Interviewer: The starting design is a nanobody against a NUDIX hydrolase from Kangiellaceae.

The target sequence: MSTMITLEQIQQALDAADEITPRTAKLRPSAVLVPLIQKANGLHILLTQRSEHLRHHAGQISFPGGSMDDTDNDLVHTALRETEEEVGIPQTDIEVLGKLPLQPTGSGFLIQPVVGILPDNVELVLCQDEVSSAFEAPLDFMFNPDNQIHSYREYGGKNYSIYSIPYDGWNIWGATANIIVKFSQLINHSAYIDKL

The starting nanobody: EVQLVESGGGVVQPGGSLRLSCAASGFLLDEYFMSWVRQAPGKGPEWVSSISEFLGVRLYADSVKGRFTISRDNSKNTLYLQMNSLRPEDTALYYCARDRLGRRRLRFDYSSQGTLVTVSS

Predicted complex (target, then binder):
Amino acid sequence: MSTMITLEQIQQALDAADEITPRTAKLRPSAVLVPLIQKANGLHILLTQRSEHLRHHAGQISFPGGSMDDTDNDLVHTALRETEEEVGIPQTDIEVLGKLPLQPTGSGFLIQPVVGILPDNVELVLCQDEVSSAFEAPLDFMFNPDNQIHSYREYGGKNYSIYSIPYDGWNIWGATANIIVKFSQLINHSAYIDKL
Amino acid sequence: EVQLVESGGGVVQPGGSLRLSCAASGFLLDEYFMSWVRQAPGKGPEWVSSISEFLGVRLYADSVKGRFTISRDNSKNTLYLQMNSLRPEDTALYYCARDRLGRRRLRFDYSSQGTLVTVSS
């Protein structure tokens, strides 16, 4: 049938996953929103380019998000608050579908990815101090393994998979690419086992 | 050579428990999505459970959720399925299977021969 990824498949996969939580207190809590937009030609994912003025990760492609602060009740609130601040989408306009497994980073953060649906008519208001641009990428493209460039990095005697995803002149890499790849593998596996 | 060798099947009363093992050789378990699949008499294969170290998740079919636990021991390169509260409908040939991560088509490329689990009073 269709190879299009649907919100129902995503919801089912997120509901089914039992996370194997790493037991570390050294990494600082943070969250990102993985923002989905339903379009006529399929789901798209919203990504941002970090401002060139930032001291760390300037110009990198990332999901909207940031560190947990004292006003947040949980990491879902962190993701929603940071998204509203960075790209101007009201928190009440975002429908949360669920969470992906925690993503450790080399920068000392543990990222909680939160998957959410944006309105299809969303208008962005970028916080220019933090975000220089935003773009939407087809989920089918991002989830296609042929577009995911795989390599290894040795760290502490272990090999870690690292990925990059070139798209439309952008290069998505680091934790952002890892989150996309892990999301894609969860969805692709769920679709495969449904066809058994 | 890639091999998957399962063990732990047998006959058990309803409500009982069994632990299946699947010893892997020729590859490291933590690099793959690993699954348990069962096939009851006269039926097609039914996916039971999966585990991925890279994703950091376990997955379960609704029919076994809360009763079965998938796990692994990397030092022994062995996959496990702990089956509790067994029911007659769990009677099947159980085998483990490997899925290739990062491939365009995800499918089981190797599987074990299977171990029979019979749940009857």
């Amino acid at each position: 049938m269709s190879t299009m990824i649907t919100l129902e498949q995503i919801q089912q996969a997120l509901d089914a996953a039992d996370e194997i939580t790493p037991r570390t207190a050294k990494l600082r809590p943070s969250a990102v929103l993985v923002p989905l937009i339903q379009k006529a030609n399929g789901l798209h994912i919203l990504l941002t380019q970090r401002s060139e003025h930032l001291r760390h990760h300037a110009g990198q492609i990332s999901f909207p998000g940031g560190s947990m602060d004292d006003t947040d009740n949980d990491l879902v609130h962190t993701a929603l608050r940071e998204t509203e601040e960075e790209v101007g989408i009201p928190q009440t306009d975002i429908e949360v579908l669920g969470k992906l497994p925690l993503q450790p980073t080399g920068s000392g953060f543990l990222i909680q990815p939160v998957v959410g649906i944006l309105p299809d008519n969303v208008e962005l208001v970028l916080c220019q101090d933090e975000v220089s641009s935003a773009f939407e990428a087809p989920l089918d493209f991002m989830f296609n393994p042929d577009n995911q460039i795989h390599s290894y990095r040795e760290y502490g005697g272990k090999n870690y998979s690292i990925y990059s995803i070139p798209y439309d002149g952008w290069n998505i890499w680091g934790a952002t690419a890892n989150i996309i790849v892990k999301f894609s593998q969860l969805i692709n596996h769920s679709a495969y086992i449904d066809k058994l | 050579e890639v091999q998957l060798v399962e063990s732990g099947g047998g006959v058990v009363q309803p409500g009982g428990s069994l632990r299946l093992s699947c010893a892997a050789s020729g590859f490291l378990l933590d690099e793959y999505f690993m699954s348990w699949v069962r096939q009851a008499p006269g039926k097609g294969p039914e996916w039971v459970s999966s585990i991925s170290e890279f994703l950091g998740v376990r997955l379960y079919a609704d029919s076994v959720k809360g009763r079965f636990t998938i796990s692994r021991d990397n030092s022994k390169n062995t996959l496990y399925l702990q089956m509790n509260s067994l029911r007659p409908e769990d009677t099947a040939l159980y085998y483990c299977a490997r899925d290739r991560l990062g491939r365009r088509r995800l499918r089981f490329d190797y599987s074990s021969q299977g171990t029979l689990v019979t749940v009857s009073s």

How does it sit?

Designer: With each chain numbered sequentially, not by an antibody scheme, binder Phe33, Phe54 and Leu55 lie along the target helix spanning Val181 to Ile193. Binder Gly56 and Arg58 hydrogen-bond to the backbone of the target loop at Asp18 to Ile20, while binder Phe108 rests on target Tyr192 and Leu196. All structures and binding outcomes here are computed predictions, with no experiment behind them.

Interviewer: Binder Gly56 makes its backbone hydrogen bond with target Ile20. Is predicted binding lower or higher after G56M?

Designer: Much lower, and the mutant has no reliable placement on the target. Methionine may be hard to accommodate in this setting, but there are no dependable contacts to show why.

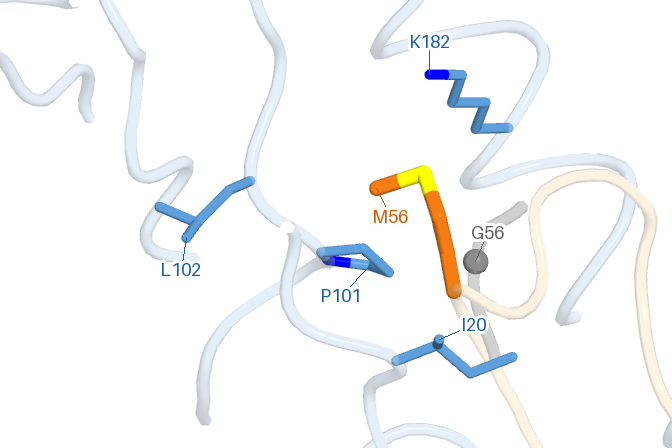
G56M laid onto the earlier pose, with the old side chain gray, the new one orange, and target Ile20, Pro101, Leu102 and Lys182 blue. The close-ups each come from a single predicted structure, whose polar contacts are dashed; the description keeps to bonds found in a majority of the models.

Interviewer: Binder Phe33 lies against target His189. Is the F33S mutant a better binder than the starting design?

Designer: No, it is predicted to be far poorer. Its position on the target becomes uncertain. Serine is small and polar, and probably cannot replace the broad surface that the ring offers the helix.

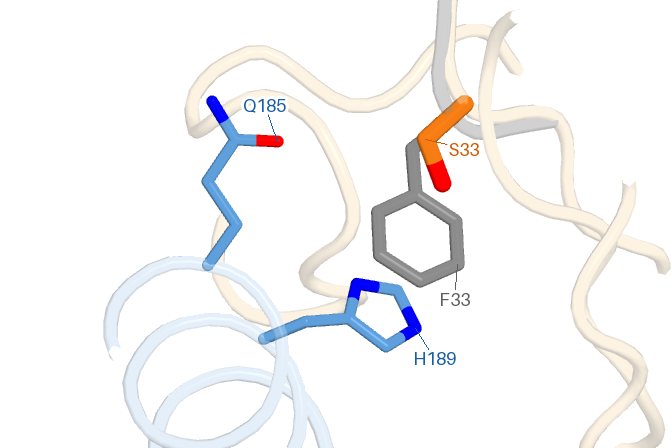
F33S laid onto the earlier pose, beside target Gln185 and His189.

Interviewer: Binder Leu55 nestles among target Lys182, Gln185 and Leu186. Does L55T leave binding unchanged?

Designer: No, predicted binding falls sharply, and no convincing complex forms. Threonine is shorter, more polar and branched near the backbone, so it likely fails to fill leucine's space.

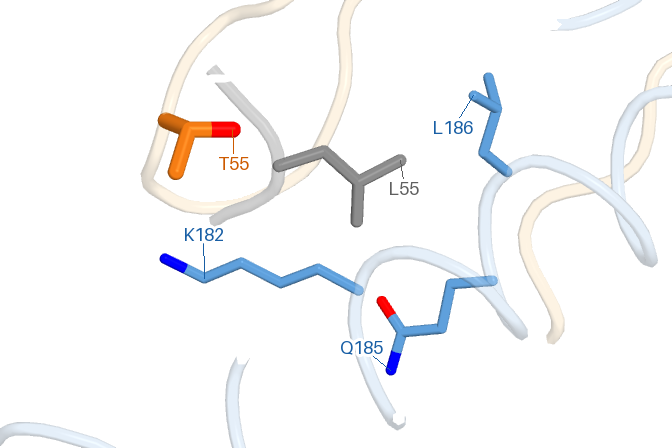
L55T laid onto the earlier pose, beside target Lys182, Gln185 and Leu186.

Interviewer: Binder Leu28 has no consistent contact with the target. Is L28N worth pursuing for binding?

Designer: Yes, it is predicted to bind better and becomes the best design so far. Asn28 makes no lasting contact either. Elsewhere, binder Leu59 gains contact with target His189, and binder Phe108 loses a backbone hydrogen bond to target Tyr192. These shifts don't clearly explain the gain, which may be indirect.

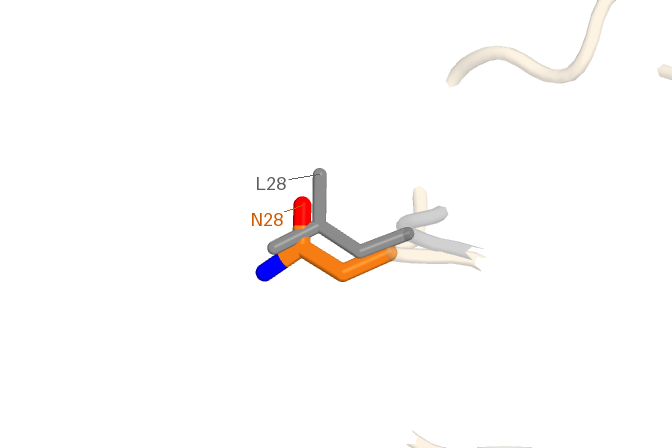
L28N, with no target residue close enough to draw.

Interviewer: In that design, binder Arg107 hydrogen-bonds to the backbone of target Asn188 and leans on target Tyr192. Is binding lower or higher after R107G?

Designer: Higher, in the prediction, so R107G is carried forward with L28N. Gly107 only grazes Tyr192, and binder Asp99 gains packing against target His189 as binder Leu59 loses it. Removing a bulky side chain may let the binder loop settle more comfortably, outweighing the lost contacts.

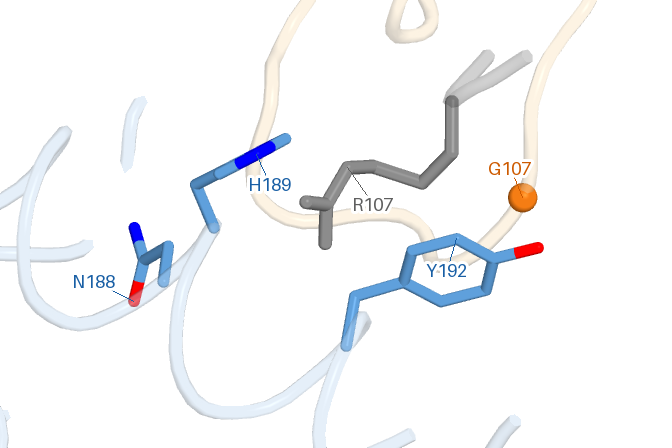
R107G beside target Asn188, His189 and Tyr192.

Interviewer: Binder Gly56 still bonds to the backbone of target Ile20. Is the G56K mutant a better binder than the best design so far?

Designer: Yes, it is predicted to be better, and the substitution is kept. Lys56 preserves the backbone bond and adds packing against Ile20, plausibly through the hydrocarbon part of its side chain. The contacts don't explain why methionine fares so differently, though that mutant also lacks L28N and R107G.

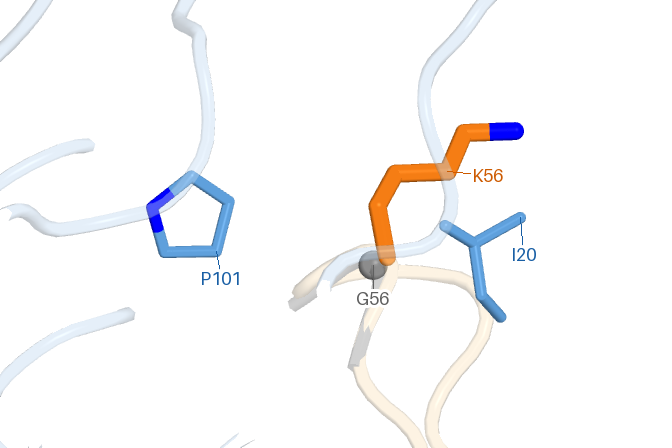
G56K beside target Ile20 and Pro101.

Interviewer: Binder Leu55 still meets target Lys182, Gln185 and Leu186. Does L55Y leave binding unchanged?

Designer: No, modelled binding drops steeply. Tyr55 retains only Lys182, and neighbouring binder Phe54 loses target Tyr163 and Val181. A new salt bridge from binder Arg104 to target Asp146 doesn't compensate. Together with threonine, this suggests a site fitted to leucine's size and shape.

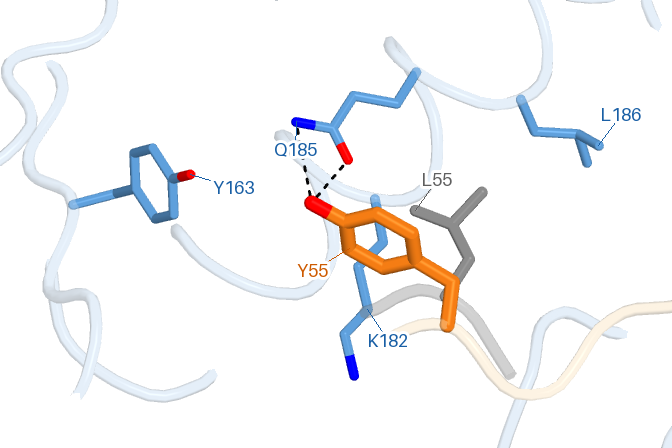
L55Y beside target Tyr163, Lys182, Gln185 and Leu186.

Interviewer: Binder Val57 touches target Ala17 and Pro101. Is V57R worth pursuing?

Designer: No, it is expected to bind far worse. Yet Arg57 keeps both contacts, forms a salt bridge with target Glu19 and hydrogen-bonds to the backbone of target Leu100. The contacts don't account for the loss, although confining a long, charged side chain may cost more than those bonds return.

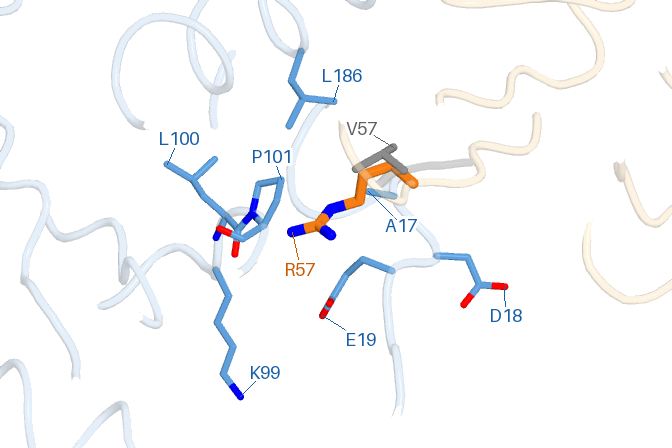
V57R beside target Ala17, Glu19, Leu100 and Pro101.

Interviewer: Binder Phe33 now covers target Gln185, Leu186 and His189. Is binding lower or higher after F33V?

Designer: Predicted binding is far lower. Val33 scarcely reaches His189, and binder Leu55 loses target Leu186, although binder Leu101 gains target Asn188 and His189. Being hydrophobic seems insufficient here without the ring's reach.

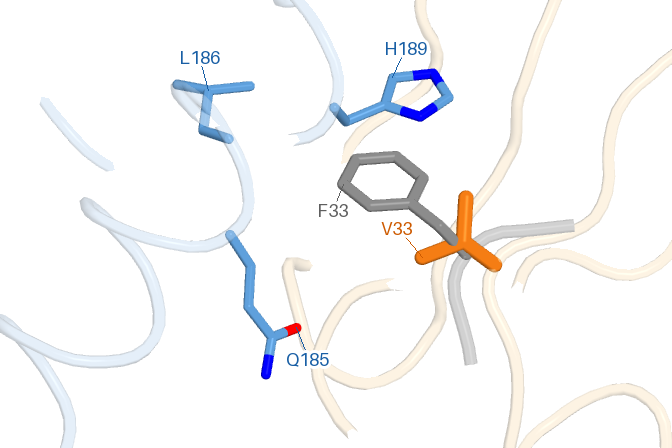
F33V beside target Gln185, Leu186 and His189.

Interviewer: Binder Arg58 has a backbone hydrogen bond and a salt bridge with target Asp18, and rests on target Ile20. Does R58E make a better binder?

Designer: No, a poorer one in the prediction. Glu58 has no stable contact, binder Ile51 and Lys56 lose their respective packing and backbone bond with Ile20, and binder Val57 leaves target Ala17. A negative charge near target Asp18 and Glu19 probably repels this loop.

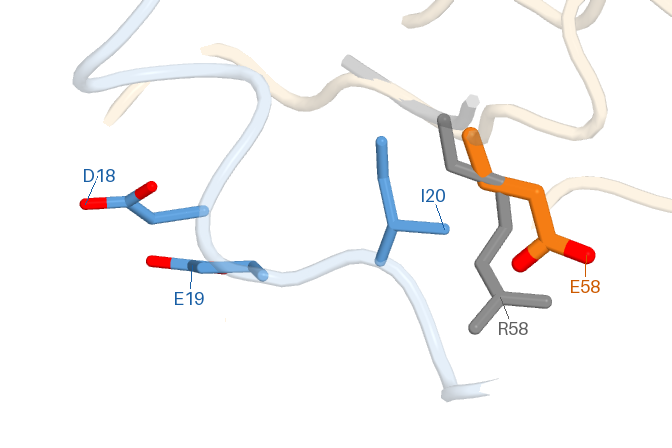
R58E beside target Asp18, Glu19 and Ile20.

Interviewer: Binder Ser35 only brushes target His189. Does S35Y leave binding unchanged?

Designer: No, computed binding goes down a long way. Tyr35 presses against target His189 and Tyr192, but binder Asp99 loses its hydrogen bond and packing with His189. The large ring likely crowds an arrangement that already suits the histidine.

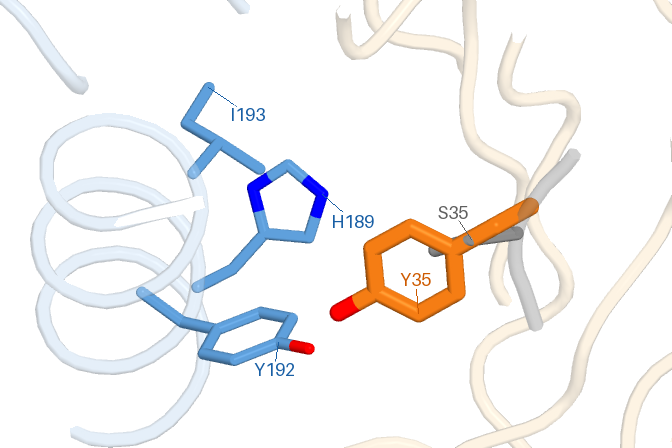
S35Y beside target His189, Tyr192 and Ile193.

Interviewer: Binder Lys56 holds target Ile20 through packing and a backbone bond. Is K56V worth pursuing?

Designer: No, it is predicted to bind far worse, with no trustworthy pose. Valine's branching might disturb the backbone pairing. Since unbranched methionine also fares badly, lysine's charged tip may matter as well as its shape.

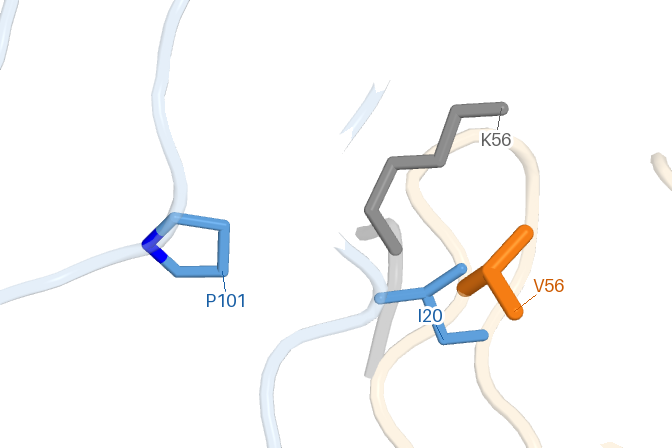
K56V laid onto the earlier pose, beside target Ile20 and Pro101.

Interviewer: Binder Glu31 lies against target Tyr152 and hydrogen-bonds to it. Is binding lower or higher after E31M?

Designer: Neither; predicted binding is essentially the same, so Glu31 stays. Met31 gives up Tyr152 and just skims target Ser161. The hydrogen bond apparently adds little, perhaps because water can satisfy both partners about as well.

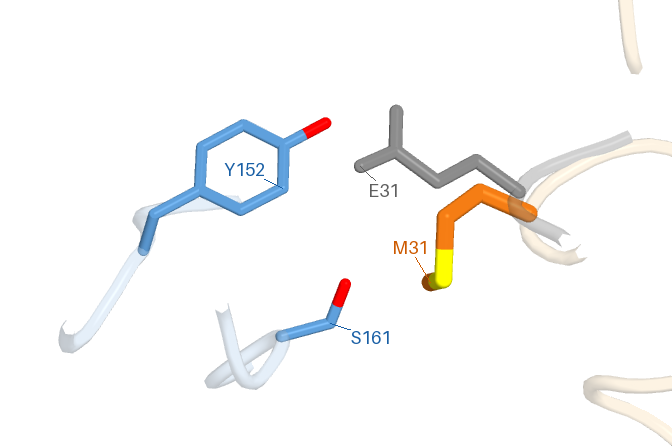
E31M beside target Tyr152 and Ser161.

Interviewer: Binder Phe108 spans target Tyr192 and Leu196. Is the F108I mutant a better binder than the best design so far?

Designer: No, it is modelled as poorer. Ile108 keeps Tyr192 and gains a backbone hydrogen bond to it, but loses Leu196, while binder Leu106 loses Tyr192. The broader aromatic side chain probably covers this end of the helix better.

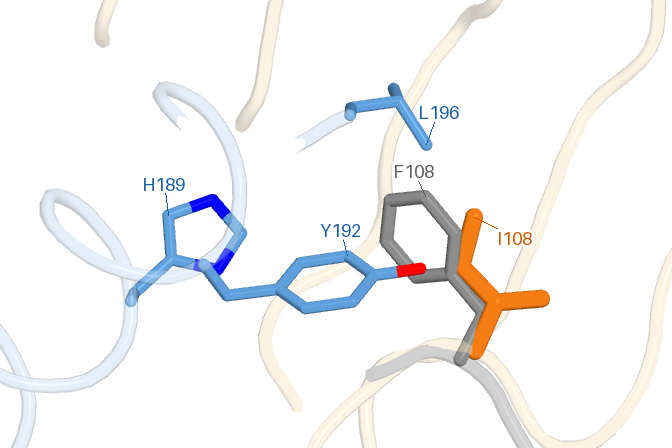
F108I beside target His189, Tyr192 and Leu196.

Interviewer: Binder Arg103 rests on target Pro145. Does R103G leave binding unchanged?

Designer: Yes, it is about unchanged in the prediction, and Arg103 stays. Gly103 has only faint contact with target Pro145 and Asp146, and binder Leu101 loses target Gln185. The arginine's packing appears dispensable.

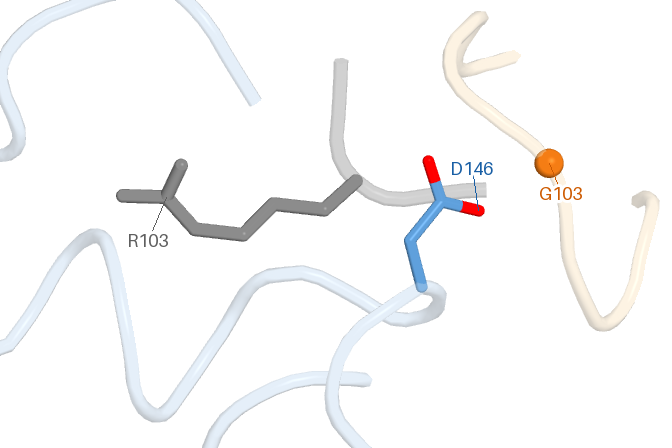
R103G beside target Asp146, with the old binder laid onto the new pose.

Interviewer: In the best design so far, binder Leu101 touches target Gln185. Is L101I worth pursuing?

Designer: No, it is predicted to bind worse. Ile101 still touches Gln185. Binder Glu31 loses its hydrogen bond to target Tyr152, but E31M sheds that without harm, so the contacts leave this result unexplained.

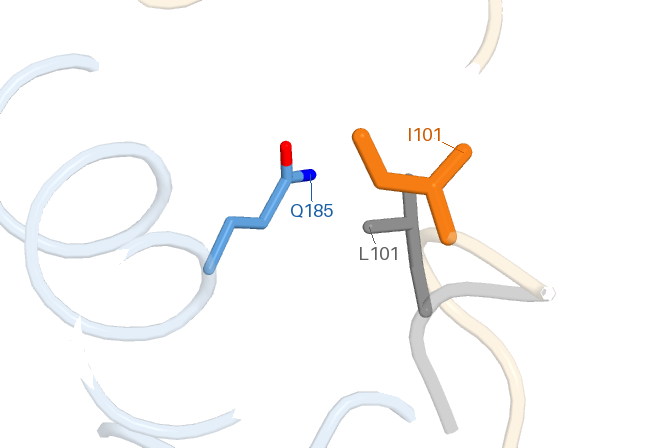
L101I beside target Gln185.

Interviewer: Binder Phe33 sits against target Gln185, Leu186 and His189. Is binding lower or higher after F33Y?

Designer: Much lower, as modelled. Tyr33 keeps only His189, while binder Ser50 loses its packing there and binder Val57 loses target Ala17. The added hydroxyl probably lacks room or a partner, shifting the ring along the helix.

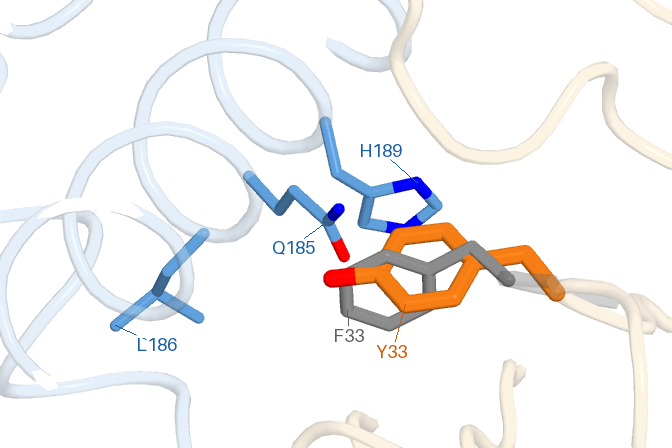
F33Y beside target Gln185, Leu186 and His189.

Interviewer: Binder Arg103 still touches target Pro145. Does R103E make a better binder?

Designer: No, it is predicted to be poorer. Glu103 hardly meets Pro145, and binder Glu31 loses its bond to target Tyr152. Since glycine is tolerated here, the likelier problem is placing a negative charge near target Asp146.

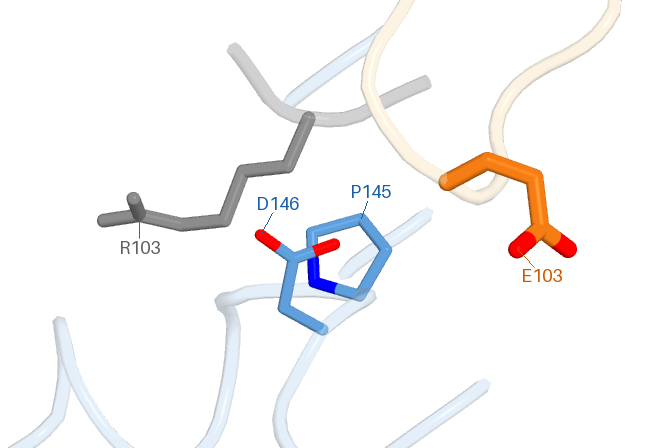
R103E beside target Pro145 and Asp146, with the old binder laid onto the new pose.

Interviewer: Which design is best overall?

Designer: The one carrying L28N, G56K and R107G. It is predicted to bind far better than the start, with a confidently modelled interface.

Its sequence: EVQLVESGGGVVQPGGSLRLSCAASGFNLDEYFMSWVRQAPGKGPEWVSSISEFLKVRLYADSVKGRFTISRDNSKNTLYLQMNSLRPEDTALYYCARDRLGRRRLGFDYSSQGTLVTVSS

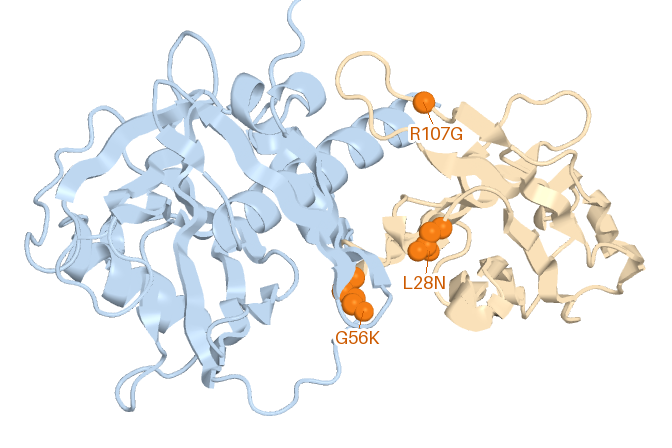
The whole final complex, with the target pale blue, the binder pale orange and side chains that differ from the start as orange spheres.

Interviewer: What does this target want from a binder?

Designer: Along the target helix, the predictions favor closely fitted hydrophobic side chains: binder Phe33, Leu55, Leu101 and Phe108 each outperform every replacement tried. They also favor a small residue at binder position 35, leaving room for binder Ser50 and Asp99 to hydrogen-bond with target His189.

At the target loop from Asp18 to Ile20, they favor backbone pairing by positively charged binder Lys56 and Arg58, with compact Val57 between them. Binder Asn28 and Gly107 are preferred despite little direct contact, while positions 31 and 103 allow some change.

In the binder, the predictions argue against glutamate at 58 or 103, methionine or valine at 56, smaller side chains at 33 or 55, and extra bulk at 33, 35, 55 or 57, even when it brings new contacts.